Mutating a minibinder against a Corynebacterium DUF5067 domain-containing protein

The target is a DUF5067 domain-containing protein from Corynebacterium.

Target sequence: MVVLVGTGLAACGDEDAAEKEGLAVTTSQTPDFVPEEAAEKQVNATEDNVEDPGLHLRYTLQGTVSGQAGGSIITVEVENLNDVPVPPDALEKPTLELSDGSTADPMDAEAAGVAGMDGLDRPLGAGATTNLRYPFNVSPGNLSSAKFTLGNVVFEGQL

Starting binder: QRRRRRLLDYDDEEDYYYAWQQEDEAATKEVQALYKKSGDKEAATKYLDELERLRRELYEEYRARRRAAA

Folding the sequences together gives this model.
Amino acid sequence: MVVLVGTGLAACGDEDAAEKEGLAVTTSQTPDFVPEEAAEKQVNATEDNVEDPGLHLRYTLQGTVSGQAGGSIITVEVENLNDVPVPPDALEKPTLELSDGSTADPMDAEAAGVAGMDGLDRPLGAGATTNLRYPFNVSPGNLSSAKFTLGNVVFEGQL
Amino acid sequence: QRRRRRLLDYDDEEDYYYAWQQEDEAATKEVQALYKKSGDKEAATKYLDELERLRRELYEEYRARRRAAA
């Protein structure tokens, strides 16, 4: 259990006049995740354990397989290096640029045959590791020289 | 699998999620081994599919227990 403190009780954070007695604590105990501003970091797609300098997540591209509808499913191991949970919306969906400069469209997970989710759909706990799958409407044969952007990291090369 | 069923005893849903993730560490390493060491990508995909199915089934059971206890 992590904690968030200071809302309103800093009395009053939005109302400073009256101090509440310290008796009634109703604030969340979970500290908020706060991303840091960071420049994009470009790495070779084969590099393992790549740290995202803004989100403080660690990524490893596990591999790419064909999806049911002829697309590609890119699997990424993600480790949360923060000491607080990372909410789902902190890790935006990735983009995939092909060697000809075009952008591959993301694909619905059900259509691709991916059970569960395509990306982070629940908080990733402090220090926890998970595997995320990202389906795209492009065959794996077209990913020999591609750019896969996740968070603040651009993975370049053969996916 | 038996370790994951103890997750049903958590009172707090956030604690449930974080305990699930920590208990599932070995499964995560198995996925890495399937992808990186053996290269059996279809086996890795099937294993991930089963893990997600189990996660969702256990979570729904957890929610049902919490509703019944309320």

All structures and outcomes here come from computed predictions, not from measured affinities.

1. Is binding to the target enhanced by the T28A/D49L mutant? Prediction: No, diminished. In the starting binder, T28 on helix 2 rests against target T129, while D49 on helix 3 hydrogen-bonds to the backbone of target A115 and pairs with target R133. Leucine can make neither polar interaction, a plausible cost, but the mutant has no reliable modelled placement to confirm it.

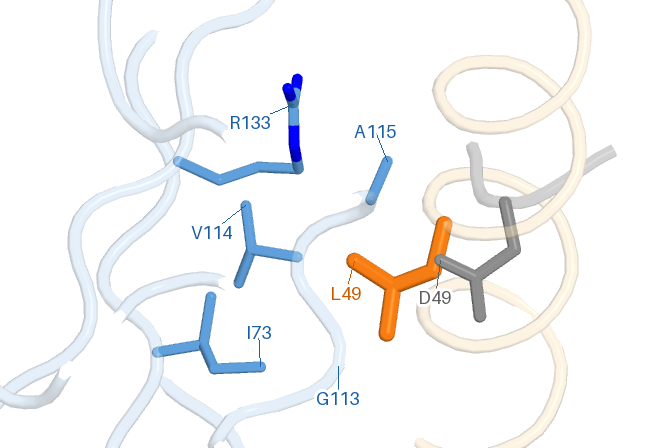
Binder D49L near target V114, A115 and R133, with the old side chain gray, the new one orange and target residues blue. The close-ups each come from a single predicted structure, whose polar contacts are dashed; only those that persist from model to model count as bonds in the text.

2. Does D49N/E52V make this binder stickier to the target? Prediction: No, less sticky. Asparagine removes the charge that D49 offers target R133, and valine replaces E52, which lies against target loop residue G116. The mutant cannot be docked with confidence. Losing the acid at 49 is a suspect again, though never tested alone.

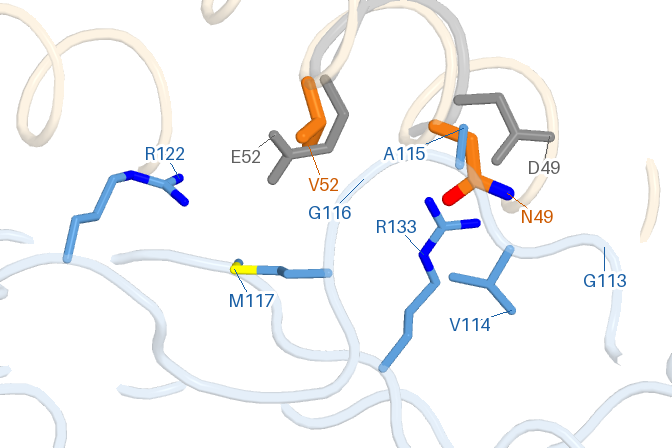
Binder D49N and E52V laid onto the earlier design's pose, near target A115, G116 and R133.

3. Is the Q21N/T28S mutant a stronger binder? Prediction: Yes, stronger. On helix 2, S28 trades threonine's contact with target T129 for contact with E77 and a hydrogen bond to N131, both in target strands. The shorter N21 still touches target A128 but loses glutamine's hydrogen bonds to the P123 and G125 backbone. Serine therefore looks the likelier source of the gain. This mutant becomes the running best.

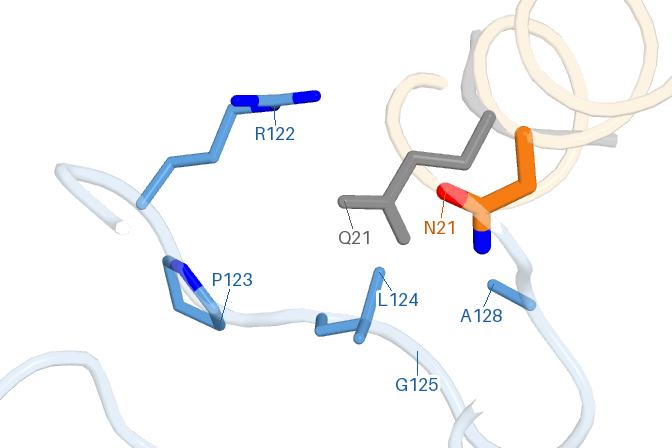
Binder Q21N near target P123, L124, G125 and A128.

4. Hypothetically, would S28N/K36Q make this binder worse at binding the target or better? Prediction: Worse. Binder K36, on helix 2, forms a salt bridge with target D48 and a hydrogen bond to the L61 backbone. Glutamine lacks that charge, and asparagine may be too bulky for serine's place beside target N131. With the new pose uncertain, both explanations are inferences.

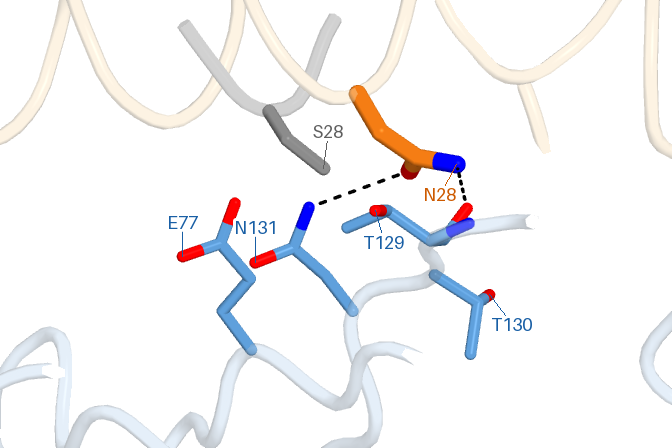
Binder S28N near target E77, T129 and N131.

5. Is binding to the target enhanced by the T45D mutant? Prediction: Yes, enhanced. Binder T45, on helix 3, only grazes target V65 and R133. Aspartate settles against V65 and forms a salt bridge with R133, so the gain probably comes from a well-placed second acid beside that arginine. Binder V31 also gains contact with target N131, while binder K41 loses a hydrogen bond to target T64. T45D joins the running best.

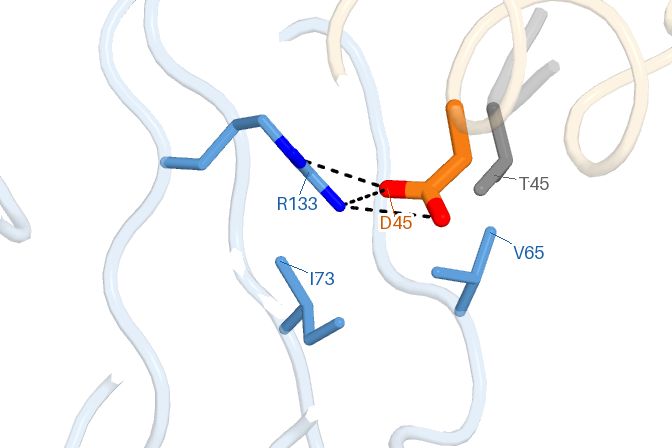
Binder T45D near target V65, I73 and R133.

6. Does D24Q/E25G/D45E/R55V make this binder stickier to the target? Prediction: No, much less sticky. Every replaced residue has a polar partner on the target: D24 engages R122 and T130, E25 the T129 backbone, D45 R133, and R55 D121. Glycine also tends to destabilize helices. No dependable pose emerges, and the blame cannot be divided.

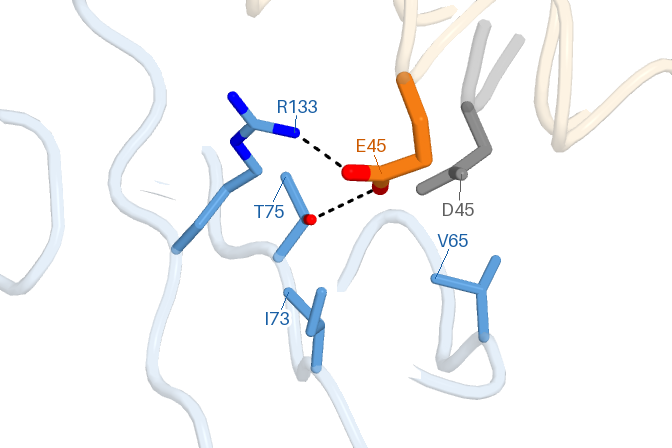
Binder D45E near target V65, T75 and R133.

7. Is the S28T/K36G mutant a stronger binder? Prediction: No, it's a far weaker binder. Glycine removes the side chain that reaches target D48, L61 and Q62, and may loosen helix 2. Threonine restores the starting residue at 28, possibly disturbing the hydrogen bond to target N131. The model leaves the binder's placement unresolved.

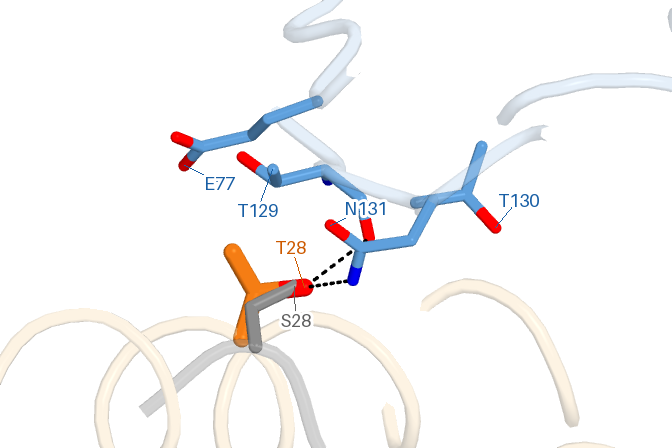
Binder S28T near target E77, T129 and N131.

8. Hypothetically, would D45E/L48N make this binder worse at binding the target or better? Prediction: Much worse. Binder L48, on helix 3, lies against target N131 and R133. Asparagine offers less nonpolar surface there, while glutamate lengthens the neighboring acid. Either could upset the fit around R133, but there is no trustworthy pose to inspect.

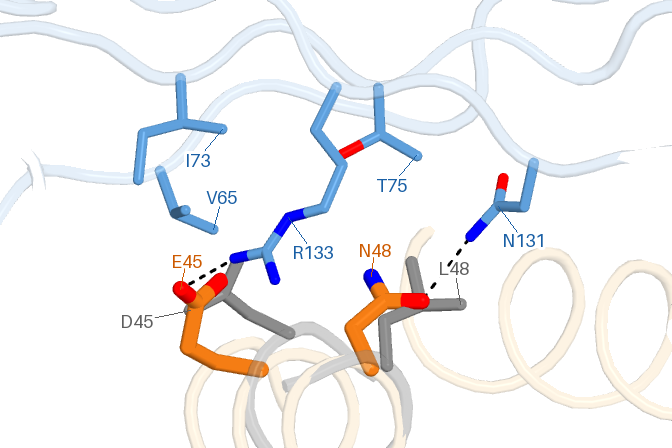
Binder D45E and L48N near target V65, N131 and R133.

9. Is binding to the target enhanced by the Q32R/Y35F mutant? Prediction: Yes, enhanced. On helix 2, Q32 only brushes the target, whereas arginine forms a salt bridge with target E77 and hydrogen bonds to N49 and T60. F35 gives up tyrosine's hydrogen bond to target T75 but keeps its ring against Q62, G63 and T75. The pose shifts. Arginine's new partners suggest an explanation, although neither mutation is isolated. Both enter the running best.

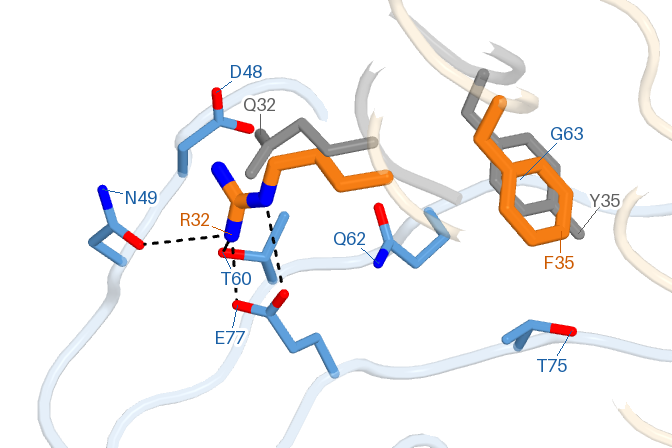
Binder Q32R and Y35F near target N49, T60, Q62, T75 and E77.

10. Does R32Q/F35Y/D45S/E52N make this binder stickier to the target? Prediction: No, much less sticky. Returning to glutamine at 32 loses the bonds to target N49, T60 and E77, and the restored tyrosine does not recover its bond to T75. S45 holds target R133 by a hydrogen bond instead of a salt bridge, and N52 touches target M117 instead of A115 and G116 as the binder repositions. The lost charge pairs probably contribute.

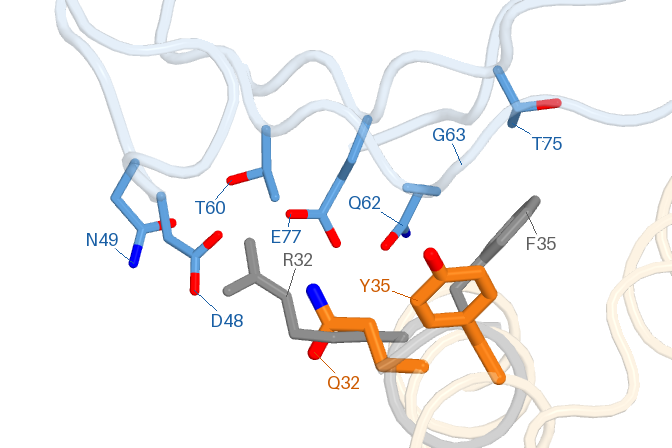
Binder R32Q and F35Y near target N49, T60, Q62, T75 and E77.

11. Is the R32L/D45H mutant a stronger binder? Prediction: No, it's a far weaker binder. Leucine cannot reproduce the polar bonds of binder R32 around target E77, and histidine lacks the negative charge that suits target R133. No convincing complex is modelled, consistent with losing a salt bridge from each contacting helix.

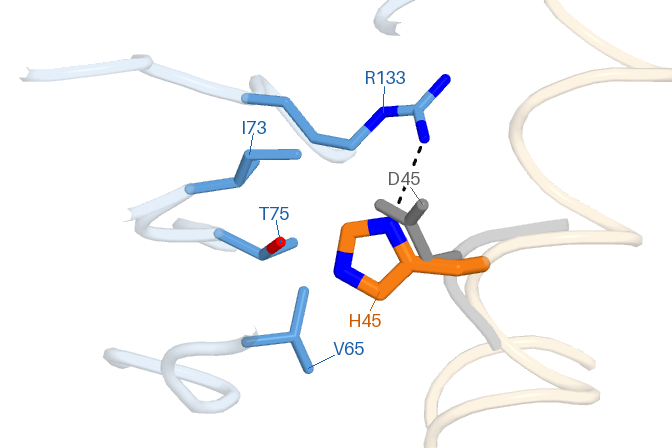
Binder D45H near target V65, T75 and R133.

12. Hypothetically, would F35M/D45E make this binder worse at binding the target or better? Prediction: Worse. Methionine keeps contact with target Q62 and T75 but loses G63, which a flat ring may cover more easily. E45 retains the R133 salt bridge and adds a hydrogen bond to T75, yet the pose moves and binder D49 no longer rests against R133. Keeping the charge at 45 does not guarantee a good fit.

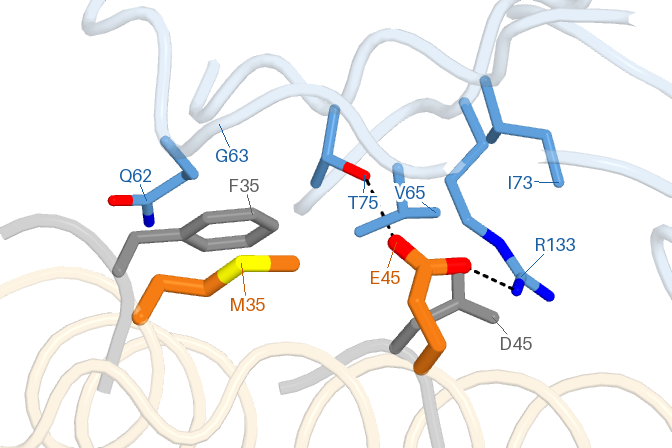
Binder F35M and D45E near target Q62, G63, T75 and R133.

13. Is binding to the target enhanced by the K36R/D45N mutant? Prediction: No, diminished. R36 preserves lysine's bonds to target D48 and L61 but loses contact with Q62. N45 hydrogen-bonds to target R133 without forming a salt bridge. In the altered pose, binder R32 also loses its packing against target T60. These conservative swaps appear to sacrifice both charge pairing and close fit.

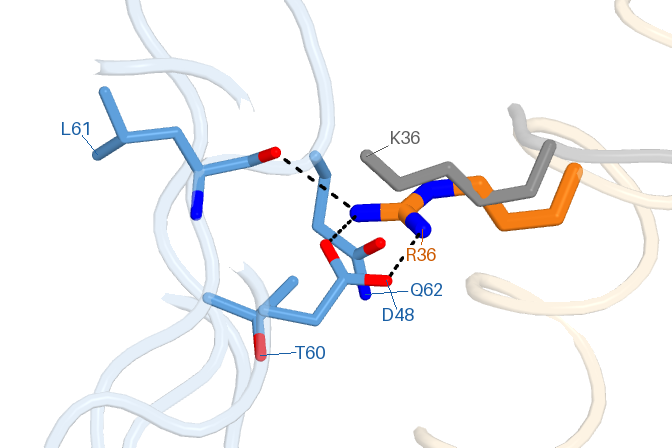
Binder K36R near target D48, L61 and Q62.

14. Does Y17I make this binder stickier to the target? Prediction: No, about equally sticky. On helix 2, isoleucine keeps tyrosine's contact with target loop residue R122 and loses P123, while small gains and losses appear elsewhere. The aromatic ring seems dispensable here. The running best keeps Y17.

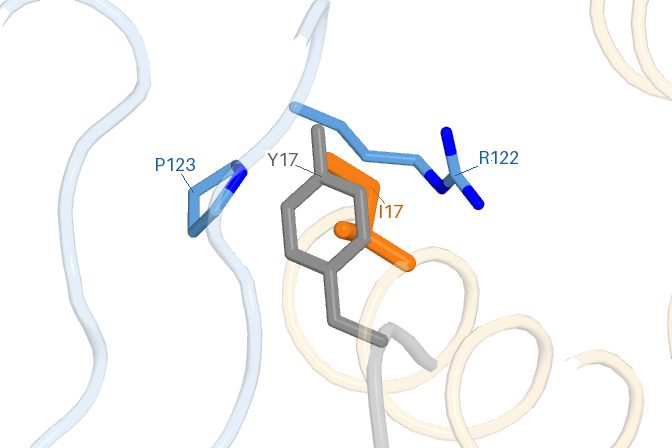
Binder Y17I near target R122 and P123.

15. Is the Q1K/S28V mutant a stronger binder? Prediction: No, it's a far weaker binder. Q1, at the binder's N-terminus, has no lasting target contact, whereas S28 hydrogen-bonds to target N131 and the T129 backbone. Valine is branched and has no hydroxyl, making it the likelier cause, though the mutant's pose is too uncertain to check.

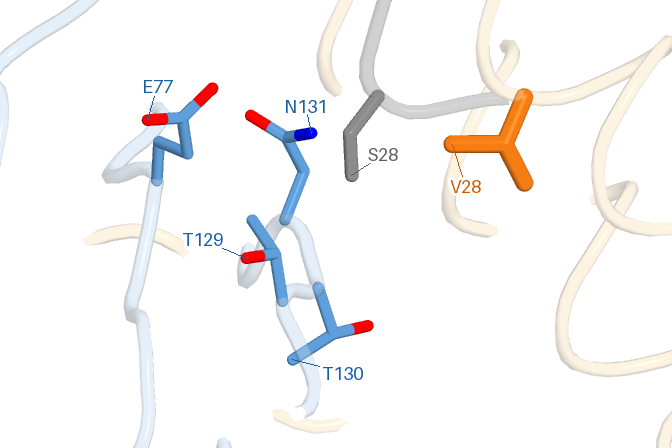
Binder S28V laid onto the earlier design's pose, near target E77, T129 and N131.

16. Hypothetically, would Y17I/N21Q/E25K/A70Q make this binder worse at binding the target or better? Prediction: Better. The restored Q21 again reaches the backbone of target P123 and G125 and lies against L124. Where E25 only skims target T129, K25 nestles against it, forms a backbone-to-backbone hydrogen bond with it and also bonds to the G127 backbone. Binder S28 gains a hydrogen bond to target E77. Since Y17I is neutral alone and the terminal Q70 makes no stable contact, positions 21 and 25 probably supply the gain. All four mutations enter the running best.

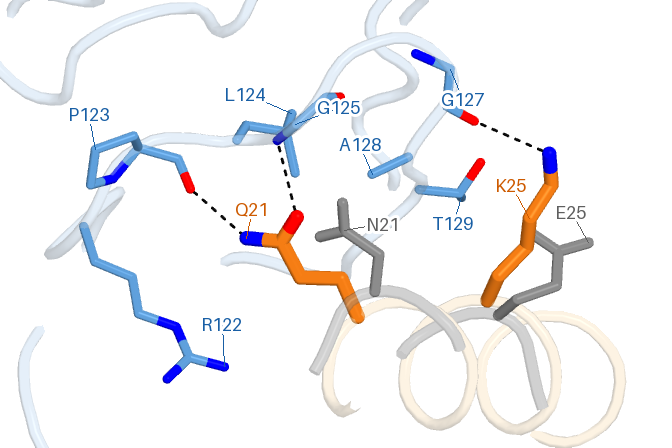
Binder N21Q and E25K near target P123, G125, G127 and T129.

17. Is binding to the target enhanced by the W20Y/Q21Y mutant? Prediction: No, greatly diminished. Binder W20 has only a glancing contact with target R122, and Y20 has no consistent partner. Y21 lies against target L124, A128 and T130 but loses glutamine's backbone hydrogen bonds. The binder shifts, separating I17 from target R122 and breaking K25's bonds to target G127 and T129. Because the small N21 is tolerated without glutamine's bonds, tyrosine's bulk may be the greater problem.

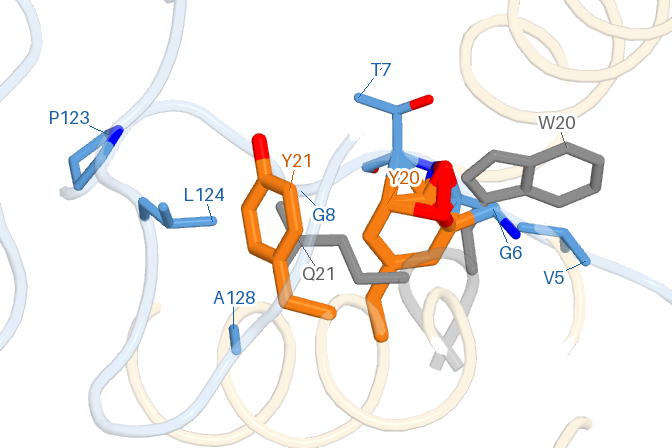
Binder W20Y and Q21Y near target P123, L124 and A128.

The best design overall is mutant 16, which has a confidently modelled interface and is predicted to bind far better than the start. It carries Y17I, E25K, T28S, Q32R, Y35F, T45D and A70Q.

Final binder: QRRRRRLLDYDDEEDYIYAWQQEDKAASKEVRALFKKSGDKEAADKYLDELERLRRELYEEYRARRRAAQ

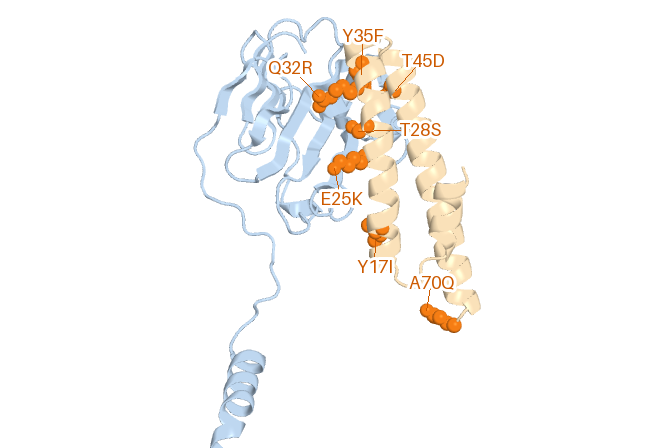
The final complex, with the target pale blue, the binder pale orange and side chains that differ from the start as orange spheres.

The predictions favor two helices laid across the target's strands and adjoining loops, with charges matched to nearby partners. On helix 2, they favor arginine at 32 for target E77, N49 and T60, and lysine at 36 for target D48. A small serine at 28 suits target E77 and N131, and phenylalanine at 35 covers target Q62, G63 and T75. Binder Q21 and K25 engage the target backbone between P123 and T129, with D24 bonding to target T130, while position 17 accepts isoleucine or tyrosine.

On helix 3, the predictions favor aspartates at 45 and 49 and leucine at 48 around target R133, with binder R55 paired to target D121. They argue against removing these charges, lengthening the acid at 45, enlarging 28, putting a bulky ring at 21 or introducing glycine into the contacting helices. Aspartate at 45 is the only gain shown by a single mutation, so the other favored changes rest on combined mutants and their modelled contacts.